# Redesigning a nanobody against a DUF2384 domain-containing protein

The target's only cysteine begins a small loop of alanines and glycines in the binding site. The target is a DUF2384 domain-containing protein from Actinomycetes, and the binder is a nanobody. All structures and binding outcomes here are computed predictions, with no affinity measurements behind them.

Target sequence: MARSRQATENVRRALERDHGLLTEAEADALLGDQPRAGLVGVLRDGELRYPGFQCAGAGILSVMAPLLELARANGWDDSNVALWLFSPITSFGGSDRPMDHLDDAKALLAVAKDSFEAEW

Starting nanobody: QVQLQESGGGLVQAGGSLRLSCAASGSIFTPISAGWYRQAPGKQRELLASILNKRVINYADSVKDRFTISRDNAKNTVYLQINSLKPEDTAVYYCNSLYPSPDVSAKAYWGQGTQVTVSS

This is the structural model for those sequences.
């Protein structure tokens, strides 16, 4: 699935508005030396930022690492994953977004597998 | 700018229950996420429970059958109900909350902690 520059920018703005985009310094302060491989990163003016939805308290949601591993294995970059997480999907009843199911790793990863592998 | 204050700790006999509260002041925003941690003497701070929005809830395996996190946005308060307490639960309990920032970033705040002591 091809993504337009406008769709990617709309997601970035929604993330800014609703969830914040942590700087590296803010992520360091919040997460310490926890691996960043389990975080979706987006670029803002050449700087890597981390949307706040994946940070629950001072921890990374445990589903993020296997989700990103699956995405990267299928050629999905972080912007595509963020867009997918934010978009309502019929697999969750049409009104829910994948991000609304971040506490159900089995269901989320099953839907992610179908979504990410379908484009190959 | 945001200030978090925990309450509800104290001395309790094994098998007992407590309800911890984390009240927030100084923010006009709803928090992105909140979490409860504990730290016993000589141990690292341990994430116990987290809540993203109102529905994405995660628990550490060690507490998932005994502890319940909830949030009351009208009172700007996050709760942790801690049941079936054991002497091993003795620790200082901390809340942490992540808030969006007006400059498109996010910031985490910690409370000062509340002591829970479980006697045998």
């Amino acid at each position: 699935m091809a993504r337009s520059r406008q769709a990617t920018e709309n997601v970035r703005r929604a993330l800014e508005r609703d969830h914040g985009l942590l700087t590296e310094a803010e992520a360091d302060a919040l997460l310490g030396d926890q691996p960043r491989a389990g975080l979706v990163g987006v670029l803002r003016d050449g700087e890597l930022r981390y949307p706040g939805f994946q940070c629950a308290g001072a921890g990374i949601l445990s589903v993020m690492a296997p989700l990103l591993e699956l995405a990267r294995a299928n050629g999905w970059d972080d912007s595509n994953v963020a867009l997918w997480l934010f978009s309502p999907i019929t697999s969750f009843g049409g009104s829910d977004r994948p991000m609304d199911h971040l506490d159900d790793a089995k269901a989320l990863l099953a839907v992610a597998k179908d979504s990410f592998e379908a484009e190959w | 700018q945001v200030q978090l204050q925990e309450s509800g700790g104290g001395l309790v006999q094994a098998g007992g229950s407590l309800r911890l509260s984390c009240a927030a002041s100084g923010s006009i925003f709803t928090p992105i996420s909140a979490g409860w941690y504990r730290q016993a003497p000589g141990k690292q701070r341990e994430l116990l429970a987290s809540i993203l929005n109102k529905r994405v809830i995660n628990y550490a395996d060690s507490v998932k059958d005994r502890f319940t996190i909830s949030r009351d946005n009208a009172k700007n308060t996050v709760y942790l109900q801690i049941n079936s307490l054991k002497p091993e639960d003795t620790a200082v309990y901390y809340c942490n909350s992540l808030y969006p920032s007006p400059d498109v970033s996010a910031k985490a705040y910690w409370g000062q902690g509340t002591q829970v002591t479980v006697s045998s």

Numbering is sequential along each chain, rather than by an antibody scheme. Every replacement is in the nanobody, and each variant is compared with the working design, the best so far, which stays unless a variant beats it.

At the start, the nanobody's Ser33 and Tyr37 hydrogen-bond to the backbone of that target loop, at Cys55, Gly57 and Ala58. Its Ile32 rests against target His19 and Gly52.

## Arg55 to Lys, Ser101 to Asn, Ala106 to Leu

In CDR2, Arg55 forms a salt bridge with target Asp96 and touches Asp100. In CDR3, Ser101 has no steady partner, and Ala106 meets target Leu22. How does the variant compare?

Result: Predicted binding is weaker. The variant has no reliable pose, so the responsible replacement is unknown.

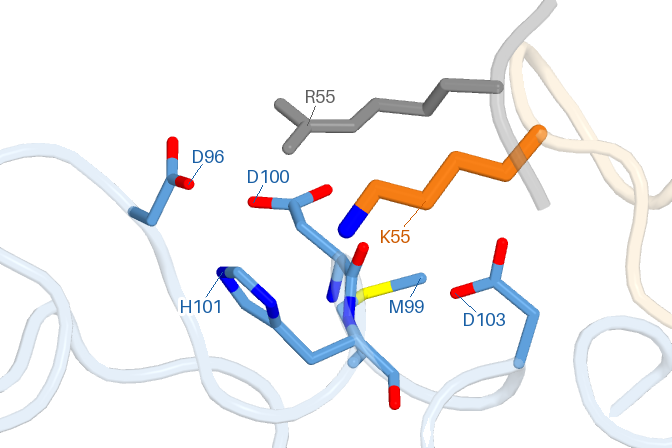
Arg55 to Lys, overlaid on the earlier pose near Asp96 and Asp100, with the old side chain gray, the new one orange and target residues blue. Only one of the repeated predictions is pictured each time, with dashes for its possible hydrogen bonds; the text follows the consensus of the predictions, so the two can differ.

## Gly35 to Glu, Arg55 to Ser, Ala106 to Ile

Gly35 in CDR1 grazes target Gly57, Arg55 pairs with target Asp96, and Ala106 touches target Leu22. What follows?

Result: The variant ranks lower, with an uncertain pose. Serine cannot form a salt bridge, and glutamate may crowd the target loop, but neither effect is isolated.

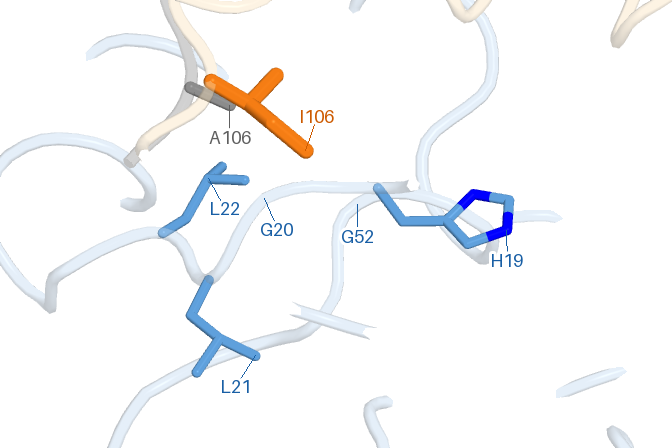
Ala106 to Ile, overlaid on the earlier pose near target Gly20, Leu21 and Leu22.

## Asn58 to Asp, Ser105 to His

Asn58 in CDR2 brushes target Leu61, while Ser105 in CDR3 hydrogen-bonds to target Glu26. What does changing these polar residues do?

Result: The pair is expected to reduce affinity. No dependable pose emerges, although histidine might fit poorly where a small hydroxyl meets Glu26.

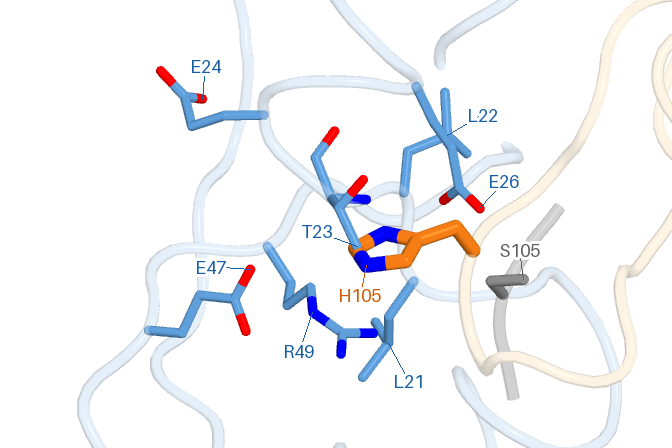
Ser105 to His, overlaid on the earlier pose near target Thr23 and Glu26.

## Asn96 to Ile, Leu98 to Val, Ala106 to Val

In CDR3, Asn96 lightly touches target Leu30, Gly57 and Ala58. Leu98 lies against target Leu30 and Gly52, and Ala106 against Leu22. Do beta-branched side chains suit these positions?

Result: Together they are predicted to weaken binding. The pose is unresolved, so contacts offer no explanation.

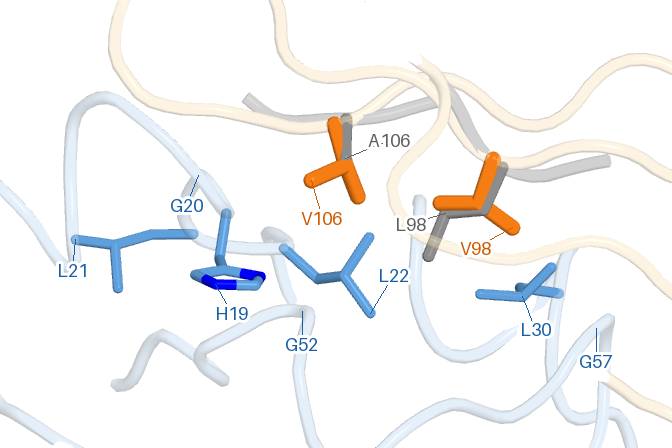
Ala106 to Val and Leu98 to Val, near target Leu22, Leu30 and Gly52.

## Gly35 to Asp, Leu52 to Pro, Arg55 to Ile

Gly35 skims target Gly57, Leu52 in CDR2 leans on target Phe53, and Arg55 pairs with target Asp96. Where does this combination rank?

Result: It ranks lower and cannot be placed reliably. Proline could distort CDR2, though either other replacement might be responsible.

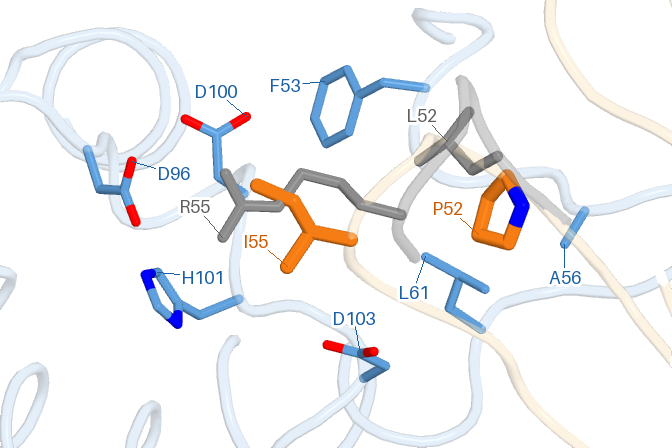
Arg55 to Ile and Leu52 to Pro, overlaid on the earlier pose near target Asp96 and Phe53.

## Ala106 to Asn

Ala106 sets its methyl group against target Leu22. How does an amide fare there?

Result: Predicted binding is weaker, and the pose becomes uncertain. A polar group probably gives up water beside this leucine without finding a compensating partner.

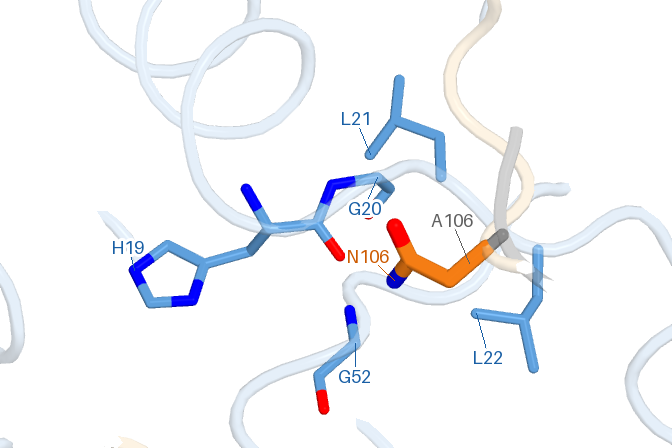
Ala106 to Asn, overlaid on the earlier pose near target Leu21 and Leu22.

## Ser50 to Ala, Leu52 to Tyr, Leu98 to Ile

Ser50 in CDR2 contacts target Ala56, Leu52 meets target Phe53, and Leu98 touches target Leu30 and Gly52. What does reshaping them do?

Result: Affinity is expected to fall. Tyrosine may be too bulky, but with no trustworthy pose that remains a guess.

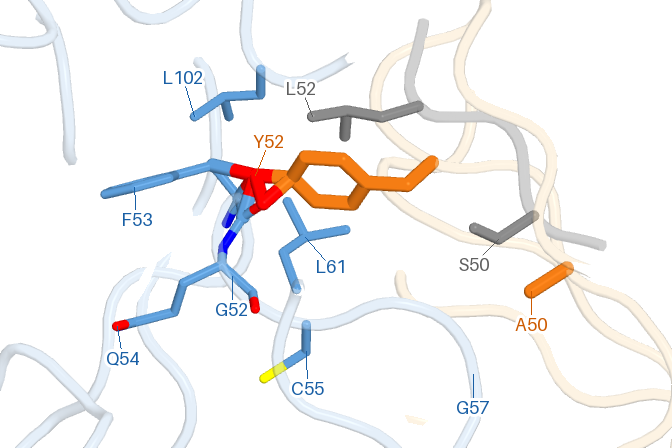
Leu52 to Tyr and Ser50 to Ala, near target Phe53, Cys55 and Leu61.

## Asn58 to Glu

Asn58 makes only glancing contact with target Leu61. Does a longer, acidic side chain matter?

Result: Predicted binding is about the same, and the working design stays. Glu58 lies along target Leu61 and hydrogen-bonds to the backbone and side chain of Ser62. The cost of desolvating its charge may offset these gains here.

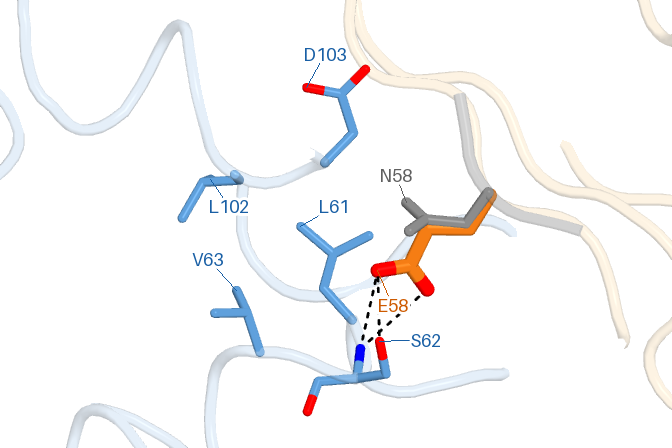
Asn58 to Glu, near target Leu61 and Ser62.

## Ile32 to Leu, Ser50 to Thr, Ile57 to Gln

Ile32 in CDR1 contacts target His19 and Gly52. In CDR2, Ser50 meets target Ala56, and Ile57 grazes Asp103. How does this set compare?

Result: It is predicted to weaken binding. No convincing pose is available to show why.

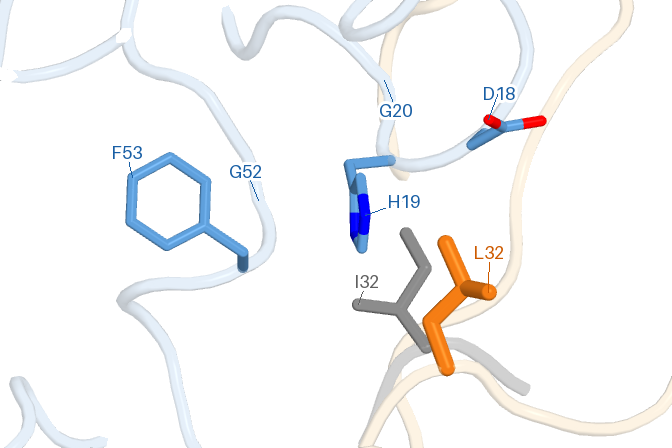
Ile32 to Leu, overlaid on the earlier pose near target His19 and Gly52.

## Leu52 to Thr, Asn58 to Glu, Ala106 to Leu

Leu52 rests on target Phe53, Asn58 brushes target Leu61, and Ala106 touches target Leu22. What happens when all three change?

Result: Predicted binding is far stronger, and this becomes the working design. Leu106 spreads across target Gly20, Leu21 and Leu22, and Glu58 engages Leu61 and Ser62. Thr52 only skims target Cys55, Ala56 and Leu61.

Elsewhere, the nanobody's Leu98 gains target Cys55, and its Lys54 settles near Arg97 and Met99. Arg55 loses its salt bridge, and Ser33 its bond to target Cys55. Glu58 alone changed little and Leu106 appeared in a lower-ranked variant, so the gain may depend on the combination.

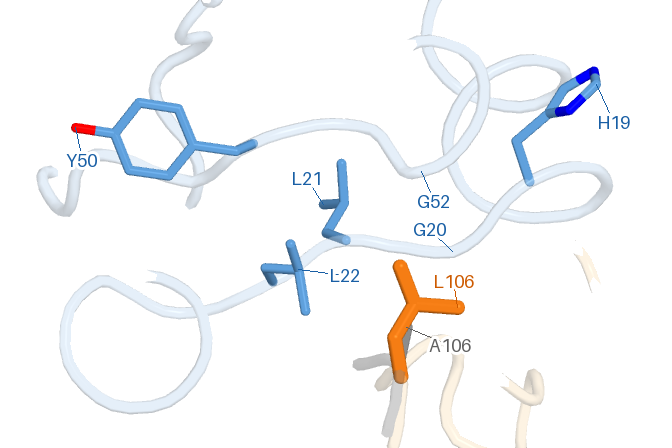
Ala106 to Leu, near target Gly20, Leu21 and Leu22.

## Ala34 to Leu, Val56 to Phe, Asn96 to Tyr

Ala34 in CDR1 grazes target Gly57, and Val56 in CDR2 nestles against target Leu61, Leu102 and Asp103. Asn96 now contacts target Gly57 and hydrogen-bonds to the Ala58 backbone. What does added bulk do?

Result: It is expected to reduce affinity sharply. The pose is unreliable, and crowding at any of these positions is plausible.

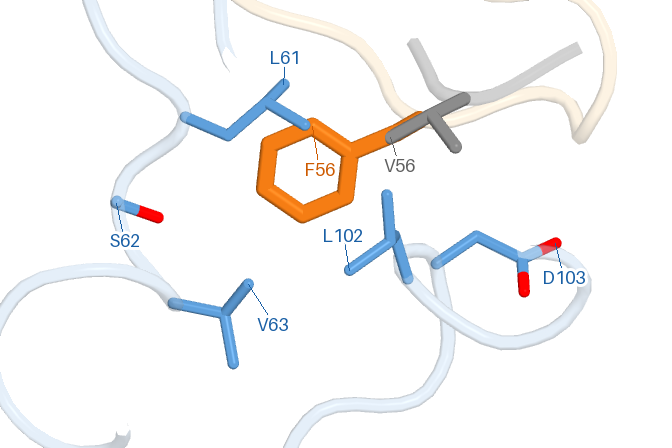
Val56 to Phe, near target Leu61, Leu102 and Asp103.

## Asn96 to Glu, Leu106 to Val

Asn96 sits against target Gly57 and Ala58, while Leu106 covers target Gly20 through Leu22. How do an acid and a shorter hydrophobic residue fare?

Result: The variant ranks far lower, without a settled pose. Glutamate may bury a charge and valine may lack reach, but their effects cannot be separated.

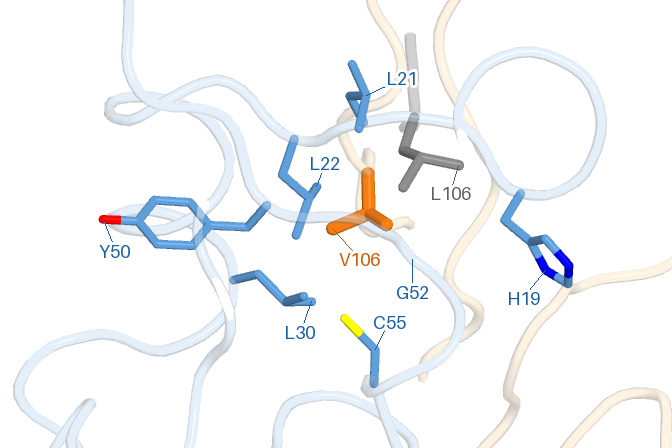
Leu106 to Val, overlaid on the earlier pose near target Leu21 and Leu22.

## Lys54 to Leu

Lys54 in CDR2 touches target Met99 and lies near the positively charged Arg97. What does a neutral, hydrophobic residue do here?

Result: It is predicted to strengthen binding greatly and joins the working design. Leu54 contacts target His19, while the nanobody's Asn53 and Ser105 gain hydrogen bonds to target His19 and Glu26, respectively. Relief from charge repulsion and a closer fit at His19 probably both contribute.

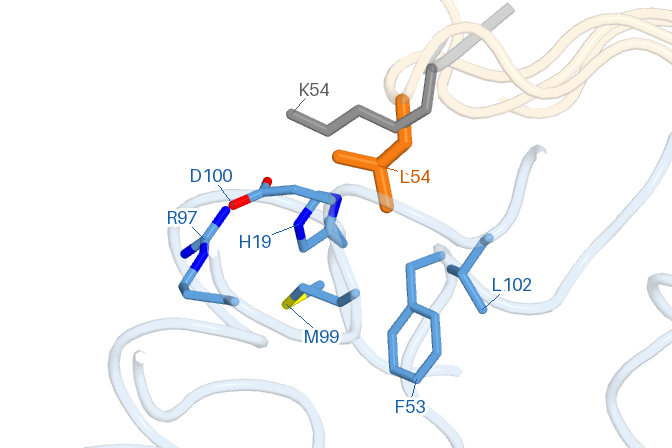
Lys54 to Leu, near target His19, Arg97 and Met99.

## Tyr99 to Leu, Val104 to Lys

In CDR3, Tyr99 has no steady target partner, and Val104 lies against target Glu16. How does this pair compare?

Result: The pair is expected to enhance affinity, and both are carried forward. Leu99 also lacks a steady partner, and Lys104 only brushes Glu16. Asn53 gains a hydrogen bond to the target's Asp18 backbone, while Ser105 loses its bond to Glu26. Attraction between lysine and Glu16 may help, but the contacts do not clearly explain the gain.

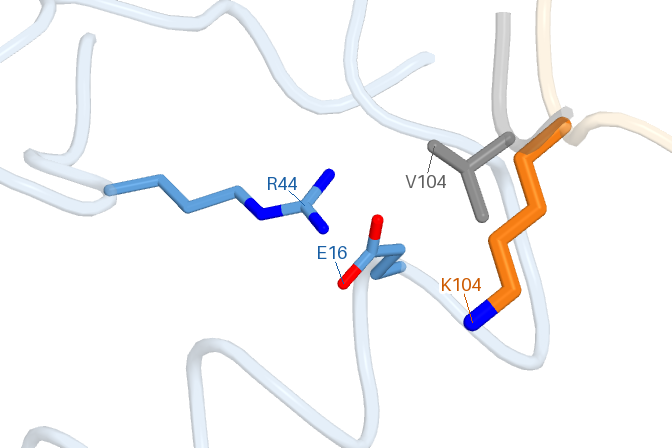
Val104 to Lys, near target Glu16 and Arg44.

## Glu58 to Thr

Glu58 contacts target Leu61 and hydrogen-bonds to Ser62. Is a shorter hydroxyl side chain equivalent?

Result: Predicted binding is weaker. Thr58 merely grazes Leu61 and misses Ser62. Glutamate's reach appears useful in this working design, although it made little difference against asparagine in the starting one.

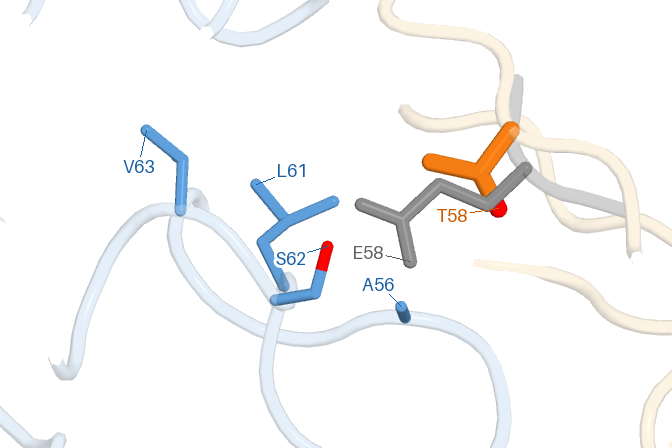
Glu58 to Thr, near target Leu61 and Ser62.

## Asn53 to Gly, Glu58 to Asn, Leu106 to Ala

Asn53 in CDR2 hydrogen-bonds to target Asp18 and His19, and Glu58 to Ser62. Leu106 covers target Gly20 through Leu22, with its backbone bonded to Glu26. What follows from shortening all three?

Result: The variant ranks far lower. Gly53 has no steady contact, Asn58 just brushes Leu61, and Ala106 keeps only Leu22. Asn96 also loses target Gly57. New contacts from Thr52, Leu98 and Lys104 apparently cannot compensate for these combined losses.

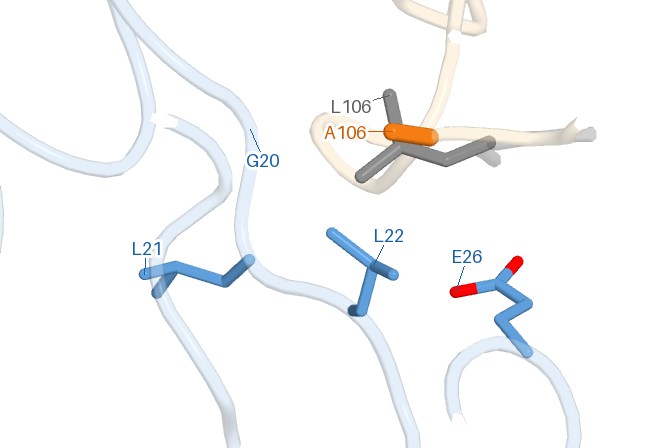
Leu106 to Ala, near target Gly20, Leu21, Leu22 and Glu26.

## Asn96 to Ser

Asn96 rests against target Gly57. How does a smaller polar residue fare?

Result: Serine is predicted to weaken binding. It makes no steady target contact, though the nanobody's Leu98 picks up target Leu30. Asparagine probably fills the space beside the loop better.

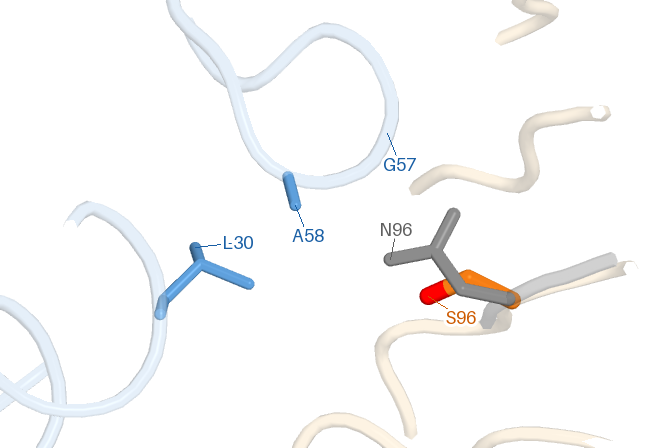
Asn96 to Ser, near target Leu30, Gly57 and Ala58.

## Gly35 to Leu, Val56 to Pro, Leu98 to Phe

Gly35 grazes target Gly57, Val56 contacts target Leu61, Leu102 and Asp103, and Leu98 meets target Cys55. What is their joint effect?

Result: Predicted binding is far weaker, with no dependable pose. Crowding of the target loop or distortion of CDR2 could be responsible.

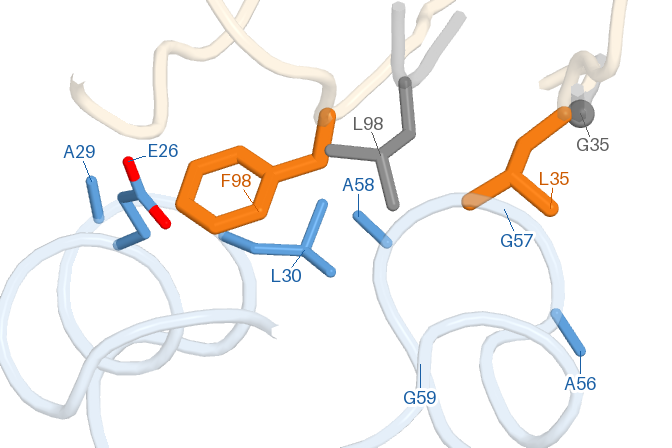
Leu98 to Phe and Gly35 to Leu, overlaid on the earlier pose near target Leu30, Gly57 and Ala58.

## The overall best design

The best design carries Thr52, Leu54, Glu58, Leu99, Lys104 and Leu106. Its predicted binding is far stronger than the start's, and its interface is modelled with confidence.

Final nanobody: QVQLQESGGGLVQAGGSLRLSCAASGSIFTPISAGWYRQAPGKQRELLASITNLRVIEYADSVKDRFTISRDNAKNTVYLQINSLKPEDTAVYYCNSLLPSPDKSLKAYWGQGTQVTVSS

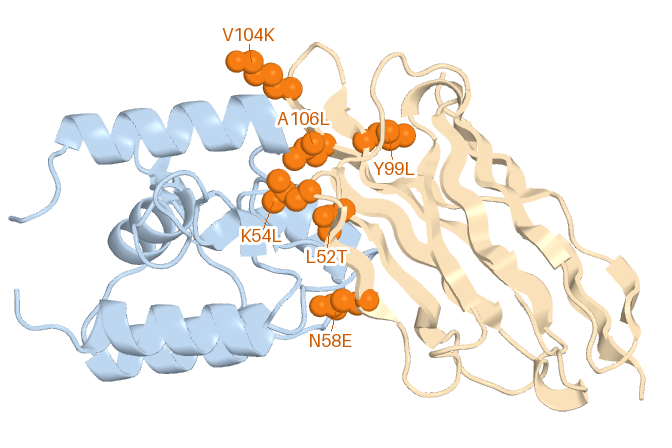
The final complex, with the target pale blue, the nanobody pale orange and side chains that differ from the start as orange spheres.

## What this target wants from a binder

The predictions favor a close fit around the target's Cys55 to Ala58 loop. The nanobody's Ser33 and Tyr37 supply hydrogen bonds to its backbone, while Ser50, Asn96, Leu98 and Trp110 pack around it.

On one flank, they favor hydrophobic Ile32 and Leu54 against target His19, polar Asn53 bonding to Asp18 and His19, and Leu106 covering Gly20 through Leu22. On the other, they favor compact Val56 against target Leu61 and Leu102, with Glu58 reaching Ser62.

Single replacements argue against lysine at nanobody position 54, near target Arg97, and against threonine at 58, serine at 96 and asparagine at 106. Bulk or charge at 35 and proline in CDR2 also look unfavorable, but appear only alongside other replacements.